# Mutating a nanobody against ParE

The target was the plasmid stabilization system protein ParE from Balneolaceae.

Target sequence: MSNLAFELDDAAEAEFYDIIEYYKQFDKELSLDFVKEFDDAVQRLMKFPKAGHPYLHQTQRIFLNRFPYAIVYKLYRDELIVVFAIMHMRRKPDYWEKRLNP

Starting nanobody, numbered sequentially along the chain: QVQLVESGGGLVQAGGSLRLSCTASGYIRDIIIWAWYRQAPGKERELVAAILSSYIKFYADSVKGRFTISRDNTKNTVSLQMDSLKPEDTAVYYCNAELDADSGGGGDEFWGQGTQVTVSS

Computed backbone of the complex, before any changes:
Amino acid sequence: MSNLAFELDDAAEAEFYDIIEYYKQFDKELSLDFVKEFDDAVQRLMKFPKAGHPYLHQTQRIFLNRFPYAIVYKLYRDELIVVFAIMHMRRKPDYWEKRLNP
Amino acid sequence: QVQLVESGGGLVQAGGSLRLSCTASGYIRDIIIWAWYRQAPGKERELVAAILSSYIKFYADSVKGRFTISRDNTKNTVSLQMDSLKPEDTAVYYCNAELDADSGGGGDEFWGQGTQVTVSS
């Protein structure tokens, strides 16, 4: 039985929407593929919250397969996952840092 | 071909609640995005809510805090719980599904026939 909660930072939610719109302009199927892969990744993350790779500022990250993005998240007290960024691999590694302490 | 069947519309007094449901039938593929739209007479159709993932949902500002979208993947069903209804919510509500494309095409999009929601003062 899992009582793990999930939150998506407002800025990360905006990133999710922006990525979908970016791919939709080329091919609606690509945008749907991104959505499916993101959803699968979050589902795996929620099942195995400690399996992500250690990253900056005591966060963890997991990578998407087909898309150049990583999900940057933090696990609080084995009770809450907050996703702080859906980070393009070319972005500055800690551009999302201030989202940790808004 | 996929068919979307809506249910749960009707007449309700202001402050009341309704639950809309939409079920996909026919040739079923992975539904990626569920959405509810509405259209009032003389107005453009507007997005009300979408569920893009079990963890990512969108709501129009006019319904935030009052409406809740949910999905049941085992039944290929999306629901919209509508609470604290207002006369301004009166419209035909349409469910919309975007499916994973099989080989050879872009994503498929399907619309329900619509269900009337009328909120009396």

All structures and changes in binding described here were computed, not measured.

## I33A, Y55F and A101D

The first variant combined I33A, Y55F and A101D, one mutation in each of the nanobody's CDR loops, and predicted affinity decreased. Originally, binder I33 lay against target L32 and V35, binder Y55 against target F6, V42 and M46, and binder A101 against target E29. The variant could not be placed reliably, so its contacts were unknown, and no single mutation could be blamed.

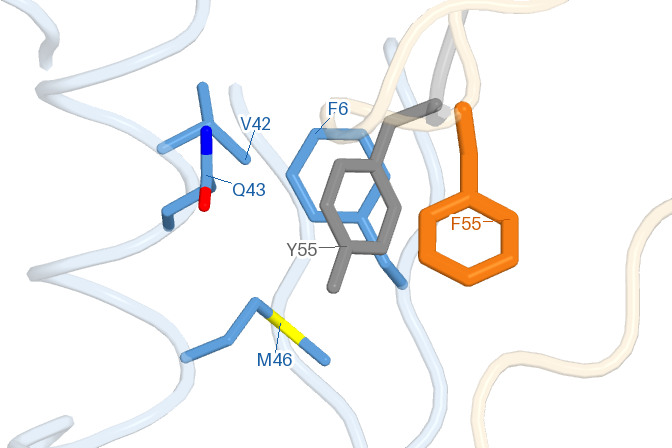
Y55F beside target F6, V42, Q43 and M46, with the old side chain in gray, the new one in orange and target residues in blue. The close-ups each come from a single predicted structure, whose polar contacts are dashed; the text goes by what most predictions agree on, which may be fewer bonds.

## E109Q

Made alone on the starting design, E109Q in CDR3 was predicted to weaken binding. Binder E109 had formed a salt bridge with target K28. Glutamine is similar in size but uncharged, so losing that attraction was a plausible cause, though there was no dependable pose to confirm it.

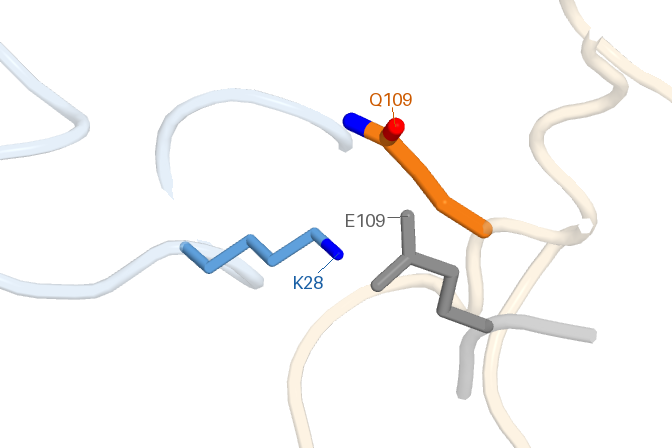
E109Q next to target K28.

## I33H, L52I and Y55M

Together, I33H, L52I and Y55M had a negative predicted effect. All three original side chains touched hydrophobic parts of the target, with binder L52 resting on target F16. A polar histidine may have suited target L32 and V35 poorly, but the variant's placement was uncertain and either CDR2 mutation could also have mattered.

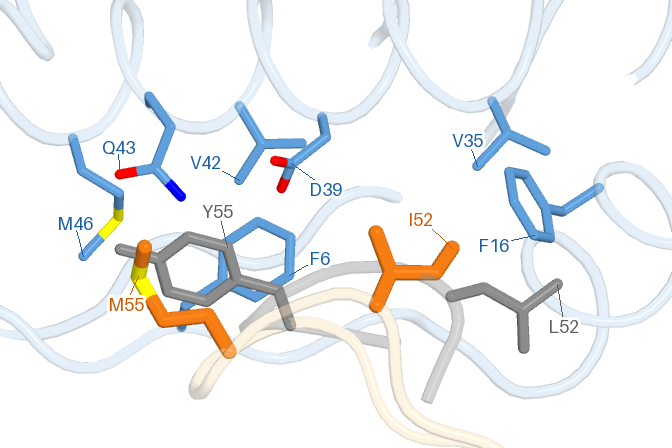
Y55M and L52I with target residues including F6, F16, V42 and M46.

## I33L, K57W and A101P

With I33L, K57W and A101P, predicted affinity decreased sharply, leaving the starting design in place. Binder K57 had only grazed target E13, while binder I33 and A101 sat along the helix bearing target E29, L32 and V35. Tryptophan adds bulk and proline restricts the backbone, but without a credible pose the cause stayed open.

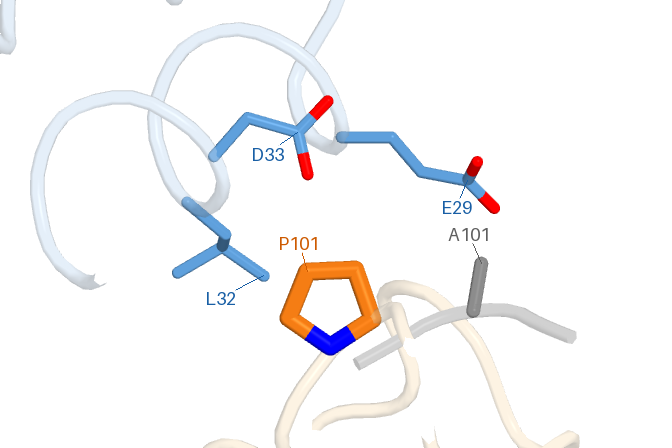
A101P near target E29, L32 and D33.

## D100N

The CDR3 mutation D100N was predicted to strengthen binding, and it gave a new best design so far. Binder D100 had made a salt bridge with target K36. The asparagine instead hydrogen-bonded to target D33 and leaned on target E29. With those two acids nearby, a neutral side chain probably fitted better than another negative charge. The gain came even though binder E109 lost its salt bridge with target K28.

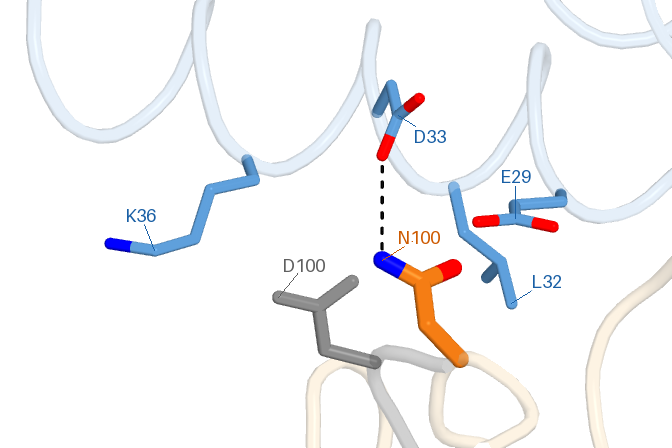
D100N among target E29, L32, D33 and K36.

## S53I

Adding S53I in CDR2 to the D100N design made it much less likely to bind, by the model. Binder S53 had sat against target D39. No reliable pose emerged for the variant, but a larger, branched hydrophobic side chain may have crowded that acid.

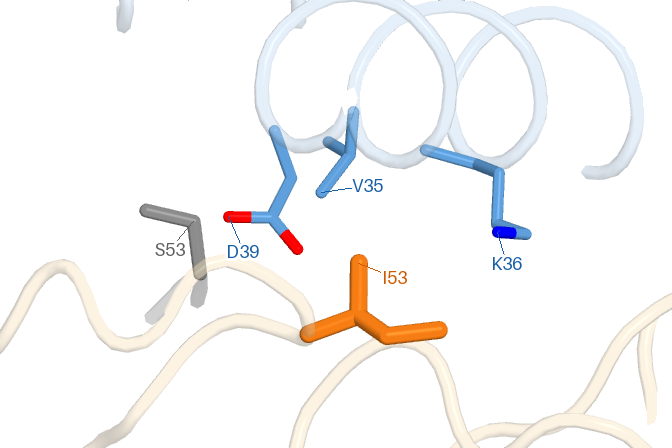
S53I, laid onto the earlier design's pose, with target V35, K36 and D39.

## S53D

At the same position, S53D had a strongly negative predicted effect. The new contacts could not be established. An aspartate in the serine's place would face target D39, making repulsion between like charges a reasonable explanation.

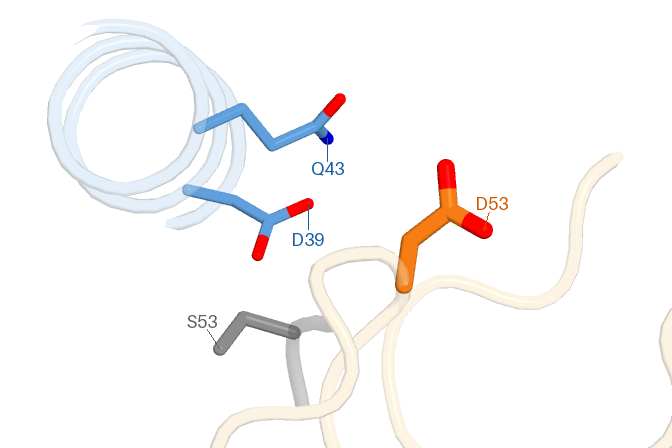
S53D beside target D39 and Q43.

## S53P

S53P left predicted affinity about the same and was not kept. The proline still lay against target D39, and binder S54 gained a hydrogen bond to that acid. Binder I56 and F58 picked up target V42 and E13, respectively. Meanwhile binder L52 left target F16, and binder Y55 left target F6 and V42, so gains and losses may have cancelled.

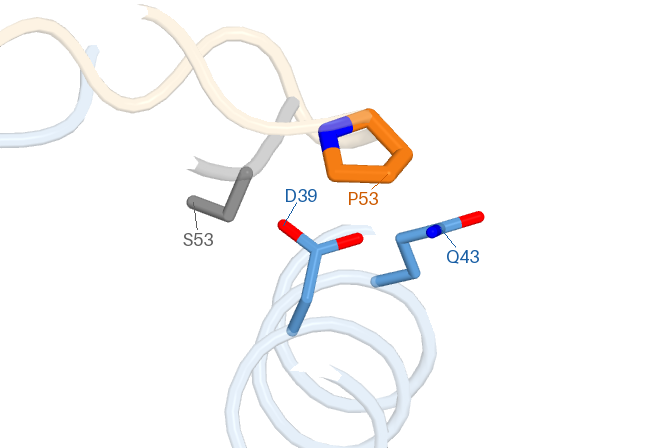
S53P beside target D39 and Q43.

## E98Q, N100L and A101R

Predicted affinity increased with E98Q, N100L and A101R, and all three CDR3 mutations were carried forward. Binder position 98 exchanged a salt bridge with target K28 for contact with target L32, while binder E109 paired with the lysine again. Binder L100 gave up the hydrogen bond to target D33 but lay against target E29 and L32. Binder R101 only brushed target E29. Better coverage of the target's hydrophobic L32 may have helped, although the mutations were not tested separately.

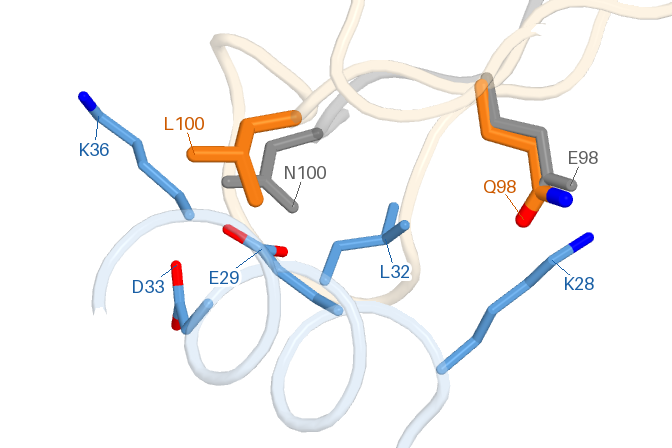
N100L and E98Q with target K28, E29, L32, D33 and K36.

## S53P with the altered CDR3

Tried on this new background, S53P was predicted to strengthen binding and joined the best design so far. Proline lost the serine's hydrogen bond to target D39 but stayed against it. Around it, binder L52, S54 and I56 gained contacts with target V35, Q43 and F6, respectively, while others lapsed, including that of binder L52 with target F16. Proline may have favored a slightly different seating of CDR2, whose value depended on the rest of the interface.

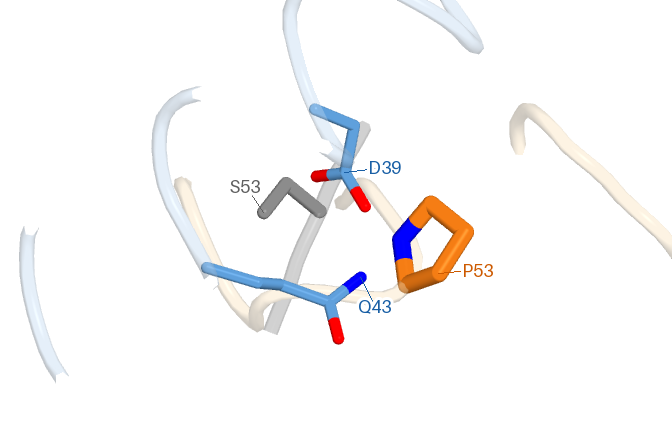
S53P with target D39 and Q43, the old binder laid onto the new pose.

## L100F

L100F made the nanobody less likely to bind, by the model. The leucine had touched target E29 and L32, whereas the phenylalanine met target D33. Trading a hydrophobic partner for a carboxylate was probably a poor exchange for a nonpolar side chain.

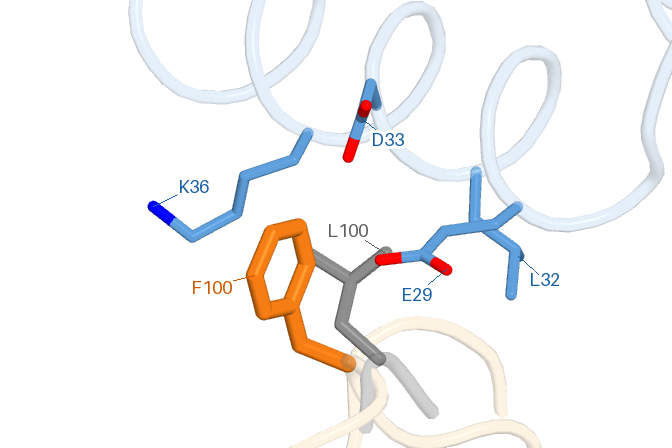
L100F among target E29, L32, D33 and K36.

## L99I, L100F and D108E

The combination of L99I, L100F and D108E was predicted to weaken binding greatly. This time the phenylalanine reached both L32 and D33 on the target. Binder position 99 still only skimmed target L32, and position 108 lost its faint contacts with target K28 and L32. Farther away, binder I56 came off target F38. These modest shifts did not clearly explain so large a drop.

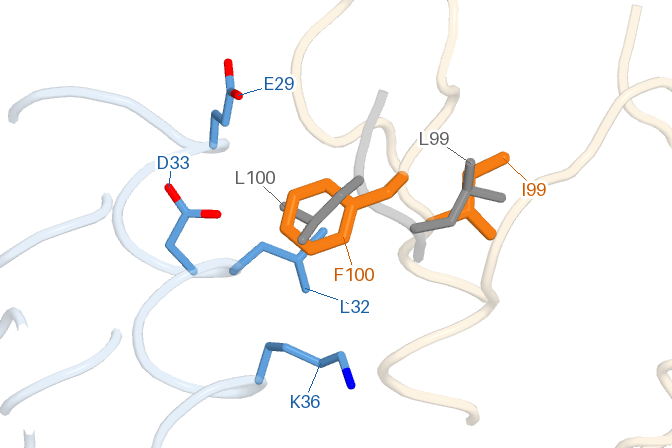
L100F and L99I with target E29, L32, D33 and K36.

## D108N

On its own, D108N had an essentially neutral predicted effect and was not retained. Both side chains stayed at the fringe of the interface, near target K28 and L32. Binder R101 gained a salt bridge with target D33, perhaps offset by binder L100 slipping off target E29.

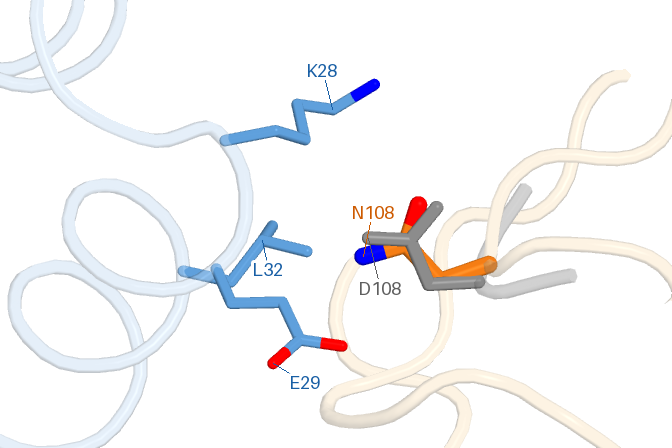
D108N near target K28, E29 and L32.

## I56V

Predicted affinity hardly moved with I56V in CDR2, so the best design so far stood. The isoleucine had reached target F6, F38 and V42, of which the shorter valine kept only F6. Binder L52 took up contact with target F38, which may have compensated.

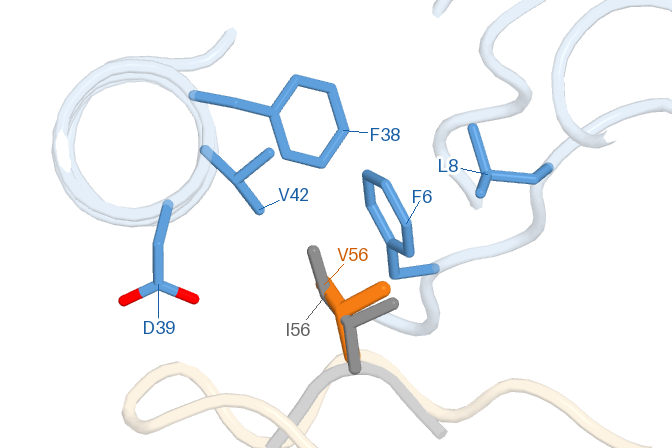
I56V with target F6, L8, F38, D39 and V42.

## Y55Q, I56V and D108N

Combining Y55Q, I56V and D108N had a positive predicted effect, and all three were kept. Binder V56 lay against target F6 and V42, and binder N108 settled onto target L32. Binder L52 reached target F38, and binder R101 formed a salt bridge with target D33.

Neither tyrosine nor glutamine at binder position 55 held a lasting contact here. Since the other two mutations had each been neutral alone, the gain could have come from their pairing, an indirect effect of Y55Q, or both.

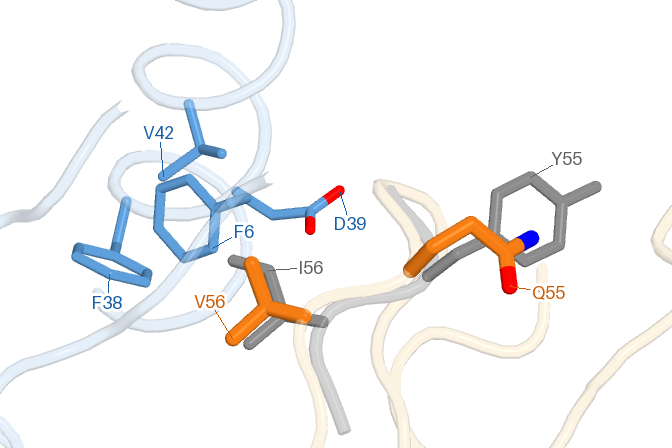
I56V and Y55Q with target F6, F38, D39 and V42.

## R29E

R29E in CDR1 made no appreciable difference to predicted affinity and was not carried forward. Neither side chain engaged the target consistently, which probably explains why even a charge reversal was tolerated.

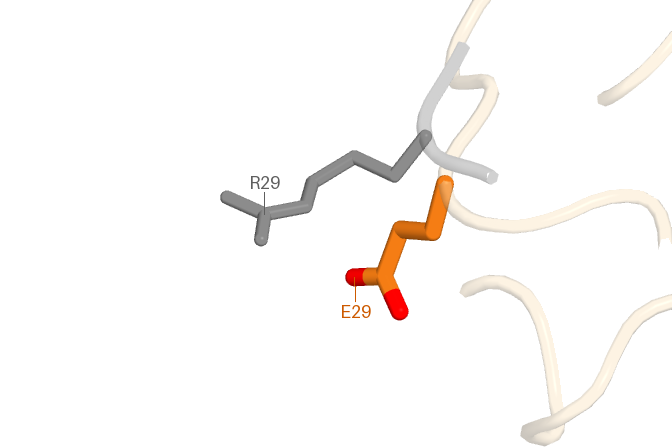
R29E, with no target residue close enough to be drawn.

## L52Y

With L52Y, predicted affinity decreased steeply. The leucine had nestled against target V35, F38 and D39. Tyrosine kept only V35 of these and extended toward target F16, Y17 and I20. Binder I33, S54 and V56 also lost their respective contacts with target V35, Q43 and F6. The larger ring apparently shifted the surrounding interface, at a cost its new contacts could not repay.

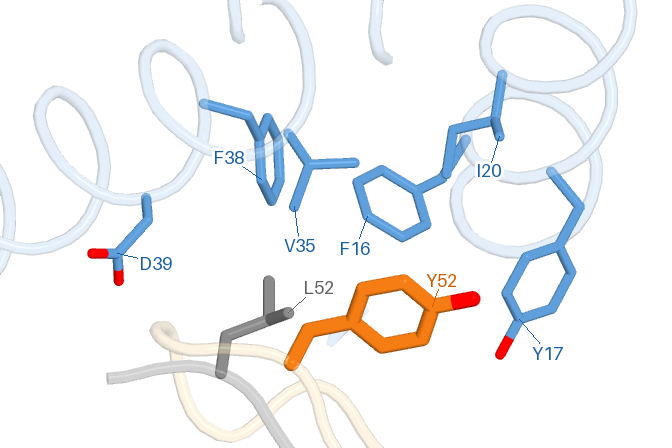
L52Y among target F16, Y17, I20, V35, F38 and D39.

## F58I, L100D and R101K

A variant carrying F58I, L100D and R101K was far less likely to bind, by the model. Binder position 58 kept target E13 and F16 but lost target L8. Binder D100 left target L32 and formed a salt bridge with target K36, while binder K101 did not maintain the arginine's bridge to target D33. Any of these could have contributed, though the result agreed with the earlier benefit of removing the acid at binder position 100.

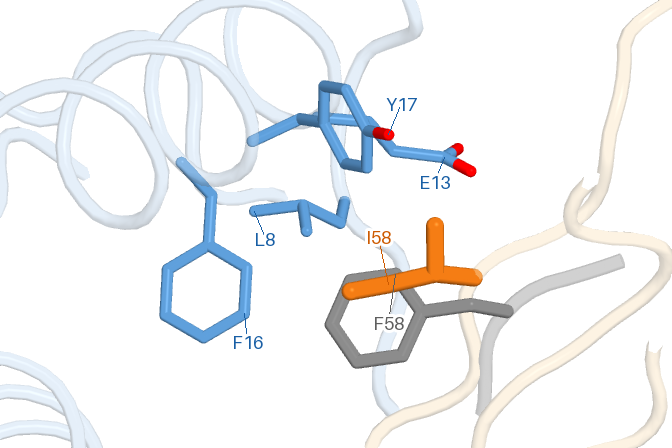
F58I with target L8, E13, F16 and Y17.

## L52M, P53I and V56Y

The CDR2 mutations L52M, P53I and V56Y were together predicted to weaken binding severely. The replaced residues had covered target F6, V35, F38, D39 and V42, and the variant had no trustworthy placement. Longer or bulkier side chains may have overfilled this region, in line with S53I and L52Y.

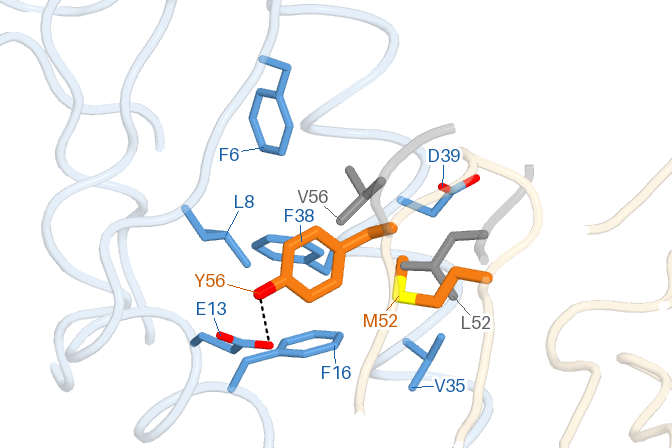
L52M and V56Y with target residues including F6, F16, V35 and F38.

## The resulting design

The best design overall was the one produced by adding Y55Q, I56V and D108N. It differed from the start by S53P, Y55Q, I56V, E98Q, D100L, A101R and D108N. Its predicted affinity was much higher than the starting nanobody's, and its interface was modelled with confidence.

Final sequence: QVQLVESGGGLVQAGGSLRLSCTASGYIRDIIIWAWYRQAPGKERELVAAILPSQVKFYADSVKGRFTISRDNTKNTVSLQMDSLKPEDTAVYYCNAQLLRDSGGGGNEFWGQGTQVTVSS

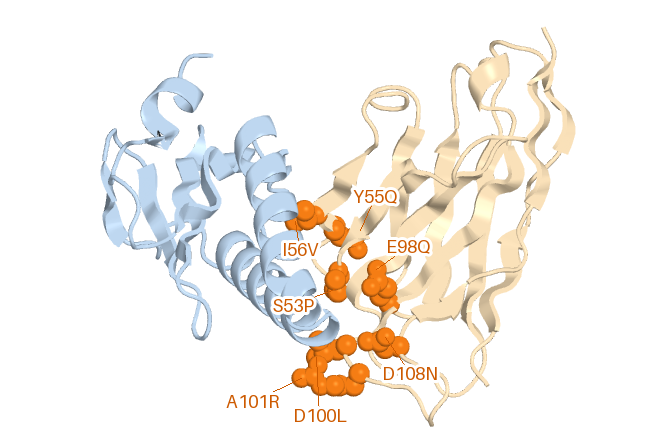
The whole final complex, with the target in pale blue, the binder in pale orange and side chains that differ from the start as orange spheres.

## What ParE wants from a binder

The predictions favored a close hydrophobic fit from CDR2: binder L52 against target V35 and F38, valine or isoleucine at binder position 56 against target F6 and V42, and binder F58 across target L8, E13 and F16. Target D39 was met by a compact residue at binder position 53 and hydrogen bonds from binder S54. Proline at 53 outperformed serine only after CDR3 had changed. In CDR1, binder I32 and I33 added aliphatic cover for target V35.

In CDR3, the favored design surrounded target L32 with the neutral binder residues Q98, L100 and N108. Its salt bridges ran from binder R101 to target D33 and from binder E109 to target K28. Most of these residues arrived in groups, so the clearest individual evidence was for removing the acid at binder position 100 and keeping the one at 109.

On the binder, the predictions argued against tyrosine at 52, isoleucine or aspartate at 53, and phenylalanine or aspartate at 100. In these models, extra bulk or an available salt bridge was no guarantee of a gain, and side chains fared best when their size and charge suited all their neighbors on the target.